Mutations in an antibody Fv against a Meloidogyne FLYWCH-type domain-containing protein

Target, a FLYWCH-type domain-containing protein from Meloidogyne: MASFVSSHKGKDKLVYEGFIYLKNRNGVENKRYWRCENYKSSKCPGTVLTDSDNKVLVLNDHNHGPSPTRIELARIKDNINKAAVTSSLSPRALVSKQLAGISDKAKTELPKLKNLEKTVR

Starting Fv, with the heavy chain (HC) and light chain (LC) each numbered sequentially: VH: QVQLKESGPGLVAPSQSLSITCTVSGFPFTKYSFNWVRQPPEKGLEWLGMISYDGSTDYNSALKSRLSITKDNSKSQVFLKMNSLQTDDTARYYCAMGLKSRSMSYWGQGTLVTVSA VL: NIMMTQSPSSLAVSAGEKVTMSCKSSQSLFDSKYQGNALAWYQQKPGQSPKLLIYWASTRRSGVPDRFTGSGSGTDFTLTINSVQTEDLAVYYCHQNLSPDTFGGGTKLEIK

In silico complex, binder last:
Amino acid sequence: MASFVSSHKGKDKLVYEGFIYLKNRNGVENKRYWRCENYKSSKCPGTVLTDSDNKVLVLNDHNHGPSPTRIELARIKDNINKAAVTSSLSPRALVSKQLAGISDKAKTELPKLKNLEKTVR
Amino acid sequence: QVQLKESGPGLVAPSQSLSITCTVSGFPFTKYSFNWVRQPPEKGLEWLGMISYDGSTDYNSALKSRLSITKDNSKSQVFLKMNSLQTDDTARYYCAMGLKSRSMSYWGQGTLVTVSA
Amino acid sequence: NIMMTQSPSSLAVSAGEKVTMSCKSSQSLFDSKYQGNALAWYQQKPGQSPKLLIYWASTRRSGVPDRFTGSGSGTDFTLTINSVQTEDLAVYYCHQNLSPDTFGGGTKLEIK
């Protein structure tokens, strides 16, 4: 089953089987086209087509492997953004709470703490 | 849902050829690569070969001279031909569909081929 | 061809125990184009077709329980089951797809 994360700008991203996809366009019969988040940076041809229940119907293959670490980081950023709307914690305290228990691999790829704190409103 | 179904002869005499068809339904066939994998009774998995979405093929080097994999996009079918069968070619033969970035995600139930005089 | 060696060939554990099994390749499985290790793990329960568990060394397929973890790189890879369940009785195969594809000999997991 596909799942979702939101960017700090509120746009939904599709997560499916180790890859992250950006909304591309709507299709017929309430279907949606999604394209790999790396389509500009790496010219990745990866795409998915989903139905109205977000069931994956069609895939085009990627030119790179999956990234569990990229997905972990995307979930962390989404959690920070969601918590910032409802929490009275300081930006630093909120970021520290959301980073608890992250994998060692994800730690090496984190943005600087001050940049994460800036995304908190 | 995606379904893969192998169909073949069941019983083949030694020195004869094997032909197996894999029929794919429930998915756009032309975007995927297809693999043939066999498993002798009580033994492990052995990869035989594959055909990519663009028609290019690759084969197990030990069996390469006896194998041919082709497909028909219009019928959503993949074909395995294997020549000069011997009794140690007795196995369950699987087709499996996949992508380079996701490995062999979908497998048929396999078809048993027995090579016996 | 790339040789794939799995160990142990079989093991038996009690439900709830942690299981670790090894897959070693005769050469590196790192694919520089894809920037990852071209290693997959398959589960085959008695009487069933193989089922993909993990691809590219550490990415779980959708629907695979998180008790299954793939790790390793280069030539040394590990499948770990953190708390074995009775339904995990199966043979586990590693597989490489750099070229041409090969399977390991399998590790048979039994529940005592």

All structures and changes in binding were computed from predicted interfaces, and none was measured.

Trial 1. LC Y34V was combined with LC S62N. LC Y34, in CDR-L1, had rested against target N63 and H64 and shared a backbone hydrogen bond with G65. LC S62, in CDR-L2, had touched target E17 and hydrogen-bonded to the M1 backbone. The variant scored far below the parent sequence (the best design so far). It could not be placed reliably on the target, and the two effects could not be separated.

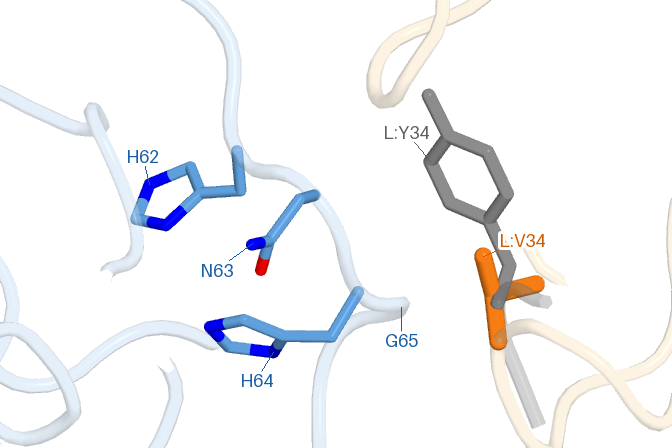
LC Y34V beside target H62, N63, H64 and G65, with the old side chain gray, the new one orange and target residues blue. Here and below, any dashes link polar atoms that lie close in one sampled model; the text counts only contacts that most of the models share.

Trial 2. HC P28W replaced a CDR-H1 proline that lay against target V58, while LC W56M replaced a CDR-L2 tryptophan that covered target G65 and P66. The predicted effect was strongly negative. No dependable complex emerged, and either mutation could have been responsible.

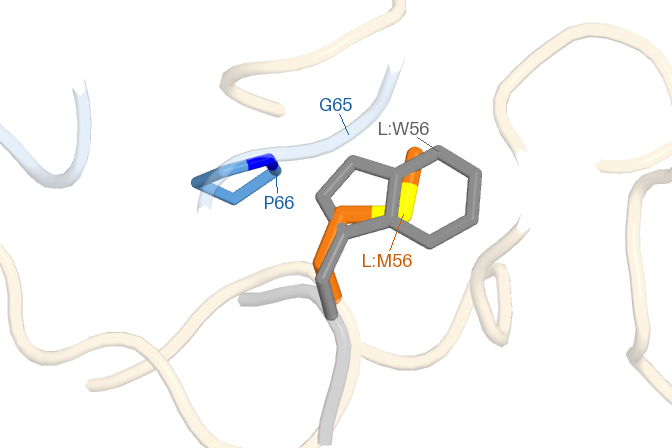
LC W56M with target G65 and P66.

Trial 3. HC L99S was paired with LC S58L. The leucine, in CDR-H3, had contacted target L59 and D61, whereas the serine, in CDR-L2, had only grazed target P68. This variant was expected to be a weaker binder. HC S99 hydrogen-bonded to target D61 but did not reach L59, HC S101 lost contact with target F19, and LC L58 added no new contact. A polar bond may have been a poor exchange for the leucine's nonpolar packing.

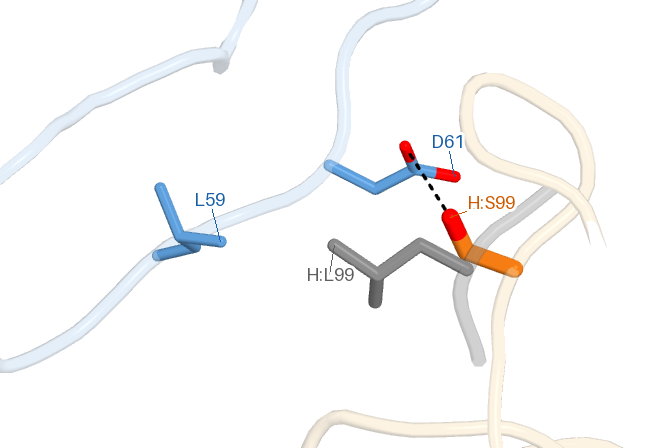
HC L99S with target L59 and D61.

Trial 4. The mutations were HC R102T and LC S99D. In CDR-H3, the arginine had formed a salt bridge with target E17, hydrogen-bonded to Y21 and leaned on F19 and L59. The CDR-L3 serine had made no lasting contact. The pair was predicted to be harmless but no improvement, so the parent sequence was kept. HC T102 only brushed target E17, and LC D99 stayed unengaged. Target E17 lost its contact with LC S62 but gained a hydrogen bond from framework residue LC Y55, which may have partly compensated.

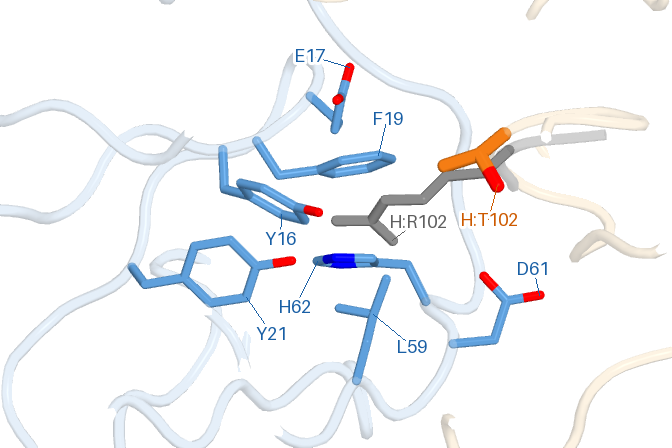
HC R102T among target E17, F19, Y21 and L59.

Trial 5. HC L99G removed the side chain that had nestled against target L59 and D61. It underperformed badly in silico, and no trustworthy binding geometry was found. Glycine offers little packing surface and loosens the backbone, either of which could have unsettled CDR-H3.

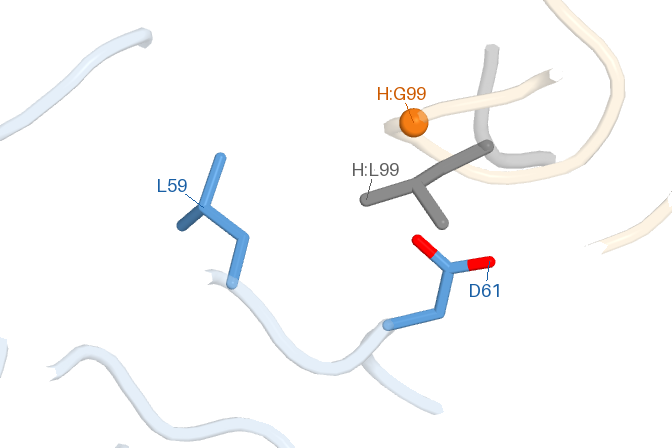
HC L99G beside target L59 and D61.

Trial 6. HC L99F enlarged the residue facing target L59 and D61, and LC Y34L removed the ring lying along target N63 and H64. Together they were predicted to be very harmful. The position of the Fv on the target was uncertain, so the contacts offered no explanation, and phenylalanine at HC 99 could not be judged separately.

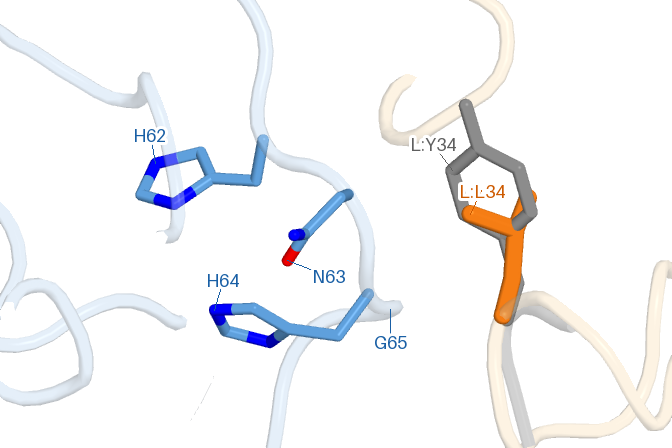
LC Y34L with target H62, N63, H64 and G65.

Trial 7. LC Y34V was made alone, replacing the tyrosine that had met target N63, H64 and G65. The variant was expected to be a much weaker binder, and it gave no reliable complex. This mutation was therefore sufficient for a loss like that in trial 1. A short, branched valine probably could not cover this target loop as a flat ring did.

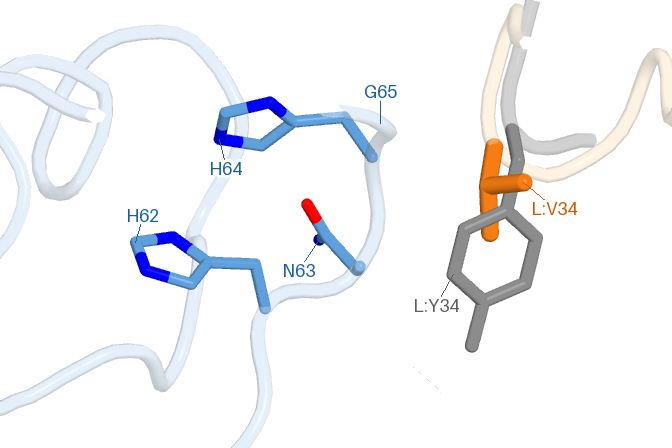
LC Y34V next to target residues H62 through G65.

Trial 8. HC R102T, on its own, removed the arginine that had engaged target E17, F19, Y21 and L59. It scored about level with the parent sequence and was not retained. The threonine only skimmed target F19, while target E17 again gained a hydrogen bond from LC Y55 and lost contact with LC S62. The arginine apparently contributed less than its contacts suggested, perhaps because stripping water from charged groups offsets much of a salt bridge's benefit.

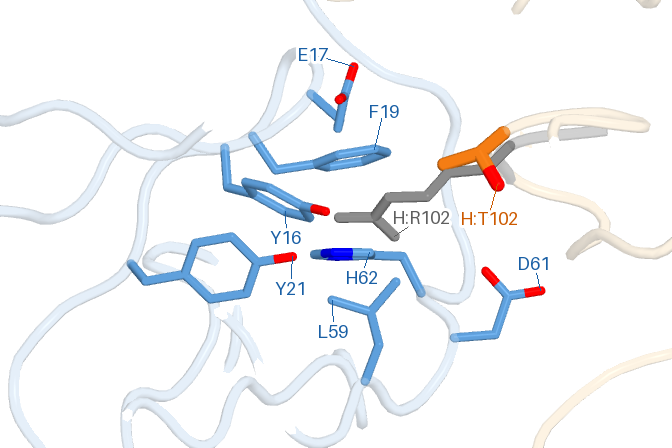
HC R102T with nearby target residues, including E17, F19 and Y21.

Trial 9. LC Y34W exchanged the tyrosine on target N63 and H64 for a larger aromatic residue. The variant outperformed the parent sequence in silico and took its place. The tryptophan kept both contacts and the backbone hydrogen bond with target G65, and it also reached H62. Its broader ring probably covered more of the loop without disturbing the backbone pairing.

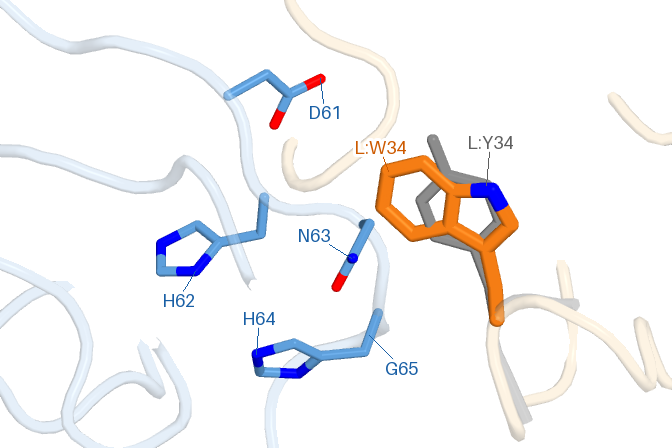
LC Y34W with target D61, H62, N63, H64 and G65.

Trial 10. LC W34L put leucine in place of the tryptophan spanning target H62, N63 and H64. The result scored far below the new parent sequence. Leucine preserved the contacts with target N63 and H64 and the bond to G65, but fell short of H62. HC S101 also lost contact with target H62, and HC K31 lost a hydrogen bond to target N60. Hydrophobicity alone seemed unable to substitute for a wide aromatic face.

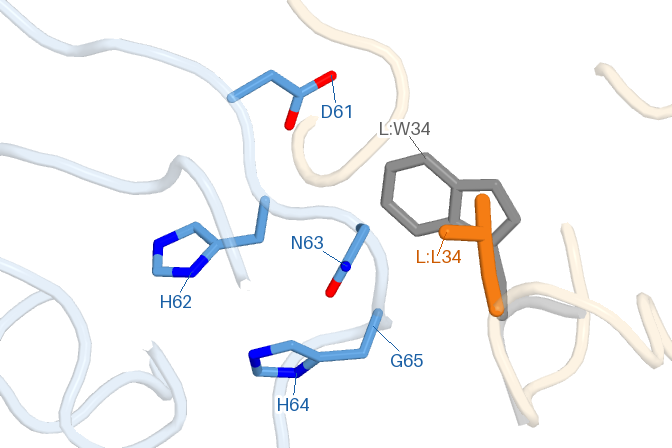
LC W34L alongside target residues D61 through G65.

Trial 11. LC S62G removed the serine side chain that had bonded to the backbone of target M1 and touched E17. The predicted effect was neutral, and the parent sequence stood. Glycine made no persistent contact, suggesting that these interactions were worth little, as is plausible for a bond to a potentially mobile chain end.

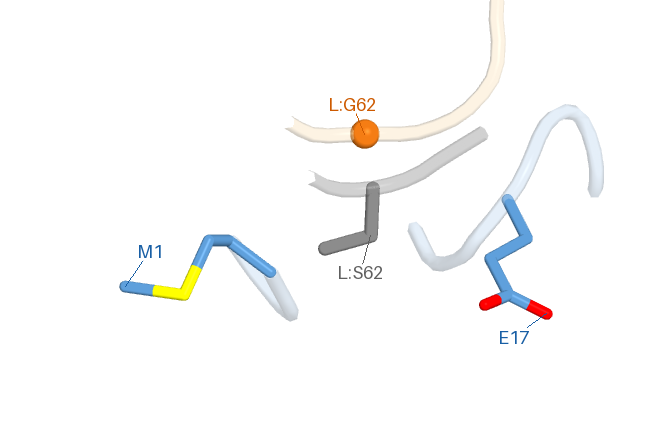
LC S62G with target M1 and E17.

Trial 12. HC L99N and HC K100Y changed adjacent CDR-H3 residues. The leucine had pressed against target L59 and D61, and the lysine's backbone had hydrogen-bonded to D61. The double mutant underperformed by a wide margin in silico and had no well-defined placement. Loss of nonpolar packing at HC 99 would fit the earlier trials, although the tyrosine may also have contributed.

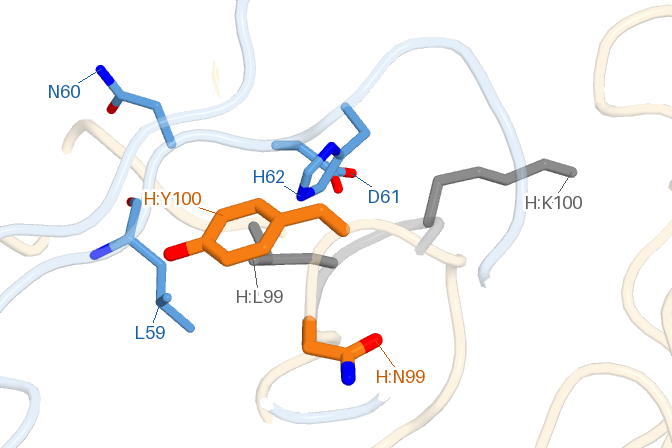
HC L99N and HC K100Y, overlaid on the parent sequence's pose, with target L59, N60, D61 and H62.

Trial 13. LC W56G took away the ring that had sat over target G65 and P66. This was predicted to be highly harmful, and the complex could not be modelled with confidence. The exposed backbone of a glycine and the ring of a proline both suit an aromatic partner, so the mutation likely removed an important packing surface.

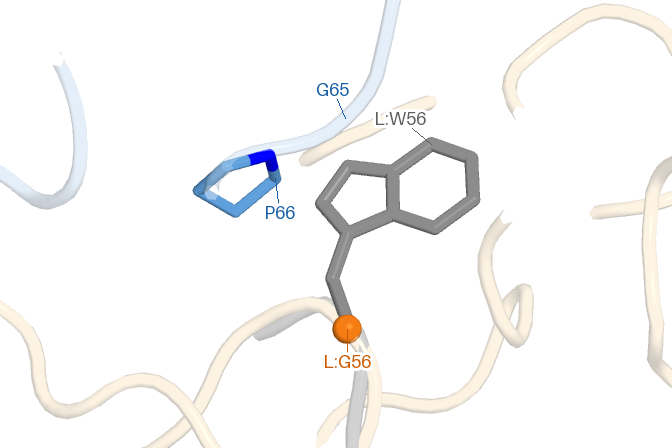
LC W56G, overlaid on the parent sequence's pose, with target G65 and P66.

Trial 14. HC L99E introduced an acidic residue where leucine had contacted target L59 and D61. A much weaker binder was expected. The glutamate lost contact with target L59 and lay close to the negatively charged D61. HC R102 lost its salt bridge to target E17 and its contacts with F19 and Y21. New contacts from HC K31, HC Y32 and LC Y55 to target V58, L59 and E17, respectively, did not compensate. Charge repulsion probably compounded the loss of packing.

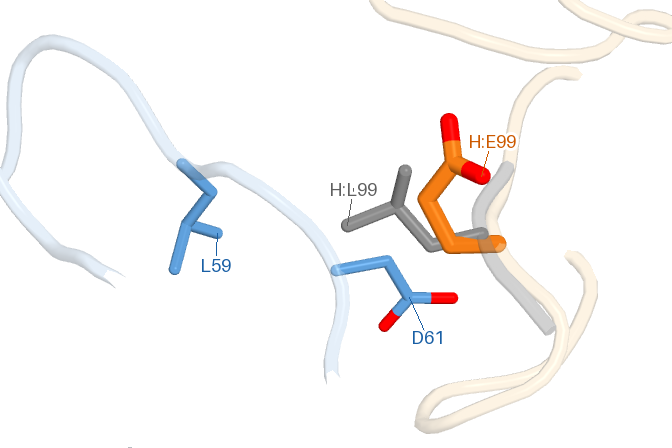
HC L99E near target L59 and D61.

Trial 15. HC S101P replaced a CDR-H3 serine that had touched target F19 and H62 and hydrogen-bonded to D61 through both backbone and side chain. The predicted effect was large and negative, and no credible arrangement was obtained. Proline has neither an amide hydrogen nor a hydroxyl, so it presumably forfeited both bonds and may have distorted the loop.

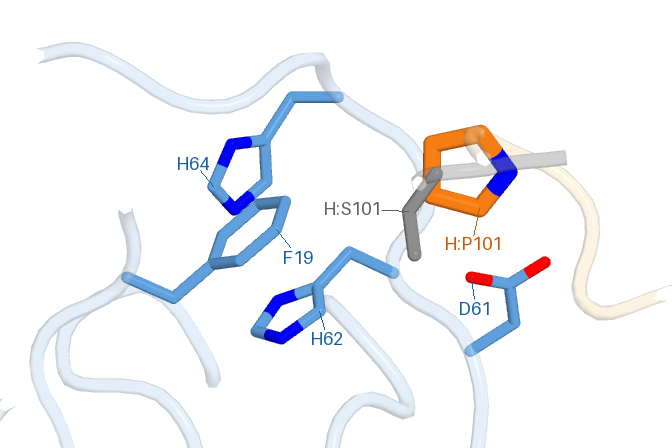
HC S101P among target F19, D61, H62 and H64.

Trial 16. HC P28L was combined with LC S58R. The proline had rested on target V58, and the serine had scarcely reached target P68. The variant scored above the parent sequence and replaced it. LC R58 lay against target P68 and hydrogen-bonded to T69. HC L28 made no stable contact, but HC F29 now met target V58, and HC T30 touched target L59 and bonded to its backbone. HC K31 lost its contacts with target N60, and HC S101 its contact with target H62. The gain could have come from the arginine's reach, the rearranged CDR-H1 contacts or both.

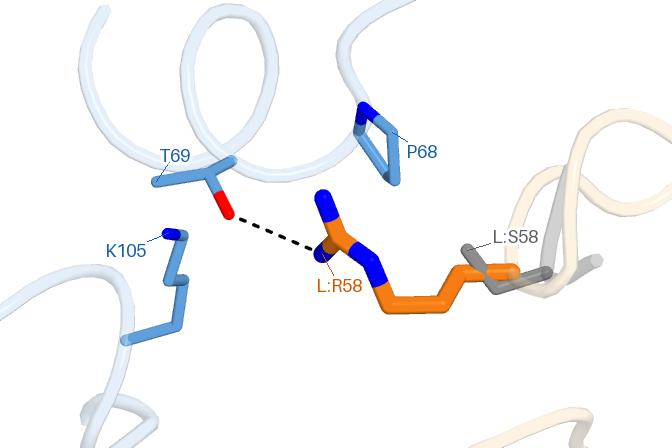
LC S58R with target P68, T69 and K105.

The best design carried HC P28L, LC Y34W and LC S58R. It was expected to be a stronger binder than the starting Fv, and its interface was predicted with moderate confidence.

Final sequence: VH: QVQLKESGPGLVAPSQSLSITCTVSGFLFTKYSFNWVRQPPEKGLEWLGMISYDGSTDYNSALKSRLSITKDNSKSQVFLKMNSLQTDDTARYYCAMGLKSRSMSYWGQGTLVTVSA VL: NIMMTQSPSSLAVSAGEKVTMSCKSSQSLFDSKWQGNALAWYQQKPGQSPKLLIYWARTRRSGVPDRFTGSGSGTDFTLTINSVQTEDLAVYYCHQNLSPDTFGGGTKLEIK

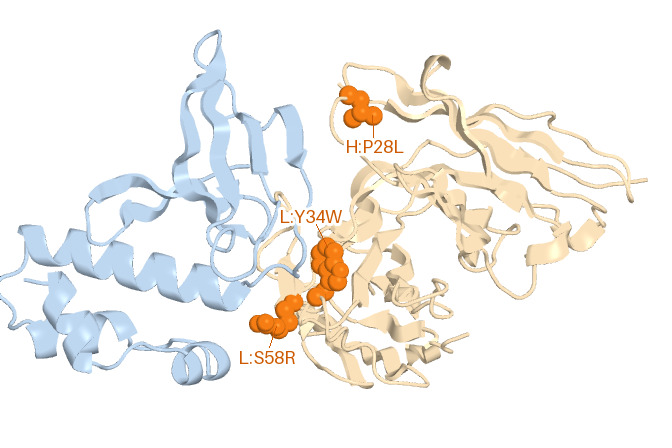
The final complex, with the target pale blue, the Fv pale orange and the side chains of HC L28, LC W34 and LC R58 as orange spheres.

Overall, the predictions favored broad aromatic side chains against the target loop from H62 to P66, with tryptophan at both LC 34 and LC 56. Around target L59 and D61, they favored a nonpolar leucine at HC 99 and a serine at HC 101 able to donate hydrogen bonds. Arginine at LC 58, reaching the target helix at P68 and T69, was predicted to be helpful together with leucine at HC 28, though neither was tested alone. HC R102 and LC S62 tolerated threonine and glycine, respectively, despite their contacts. The changes to avoid, by these predictions, were smaller aliphatic residues at LC 34, loss of the ring at LC 56, proline at HC 101, and glycine, negative charge or probably small polar residues at HC 99.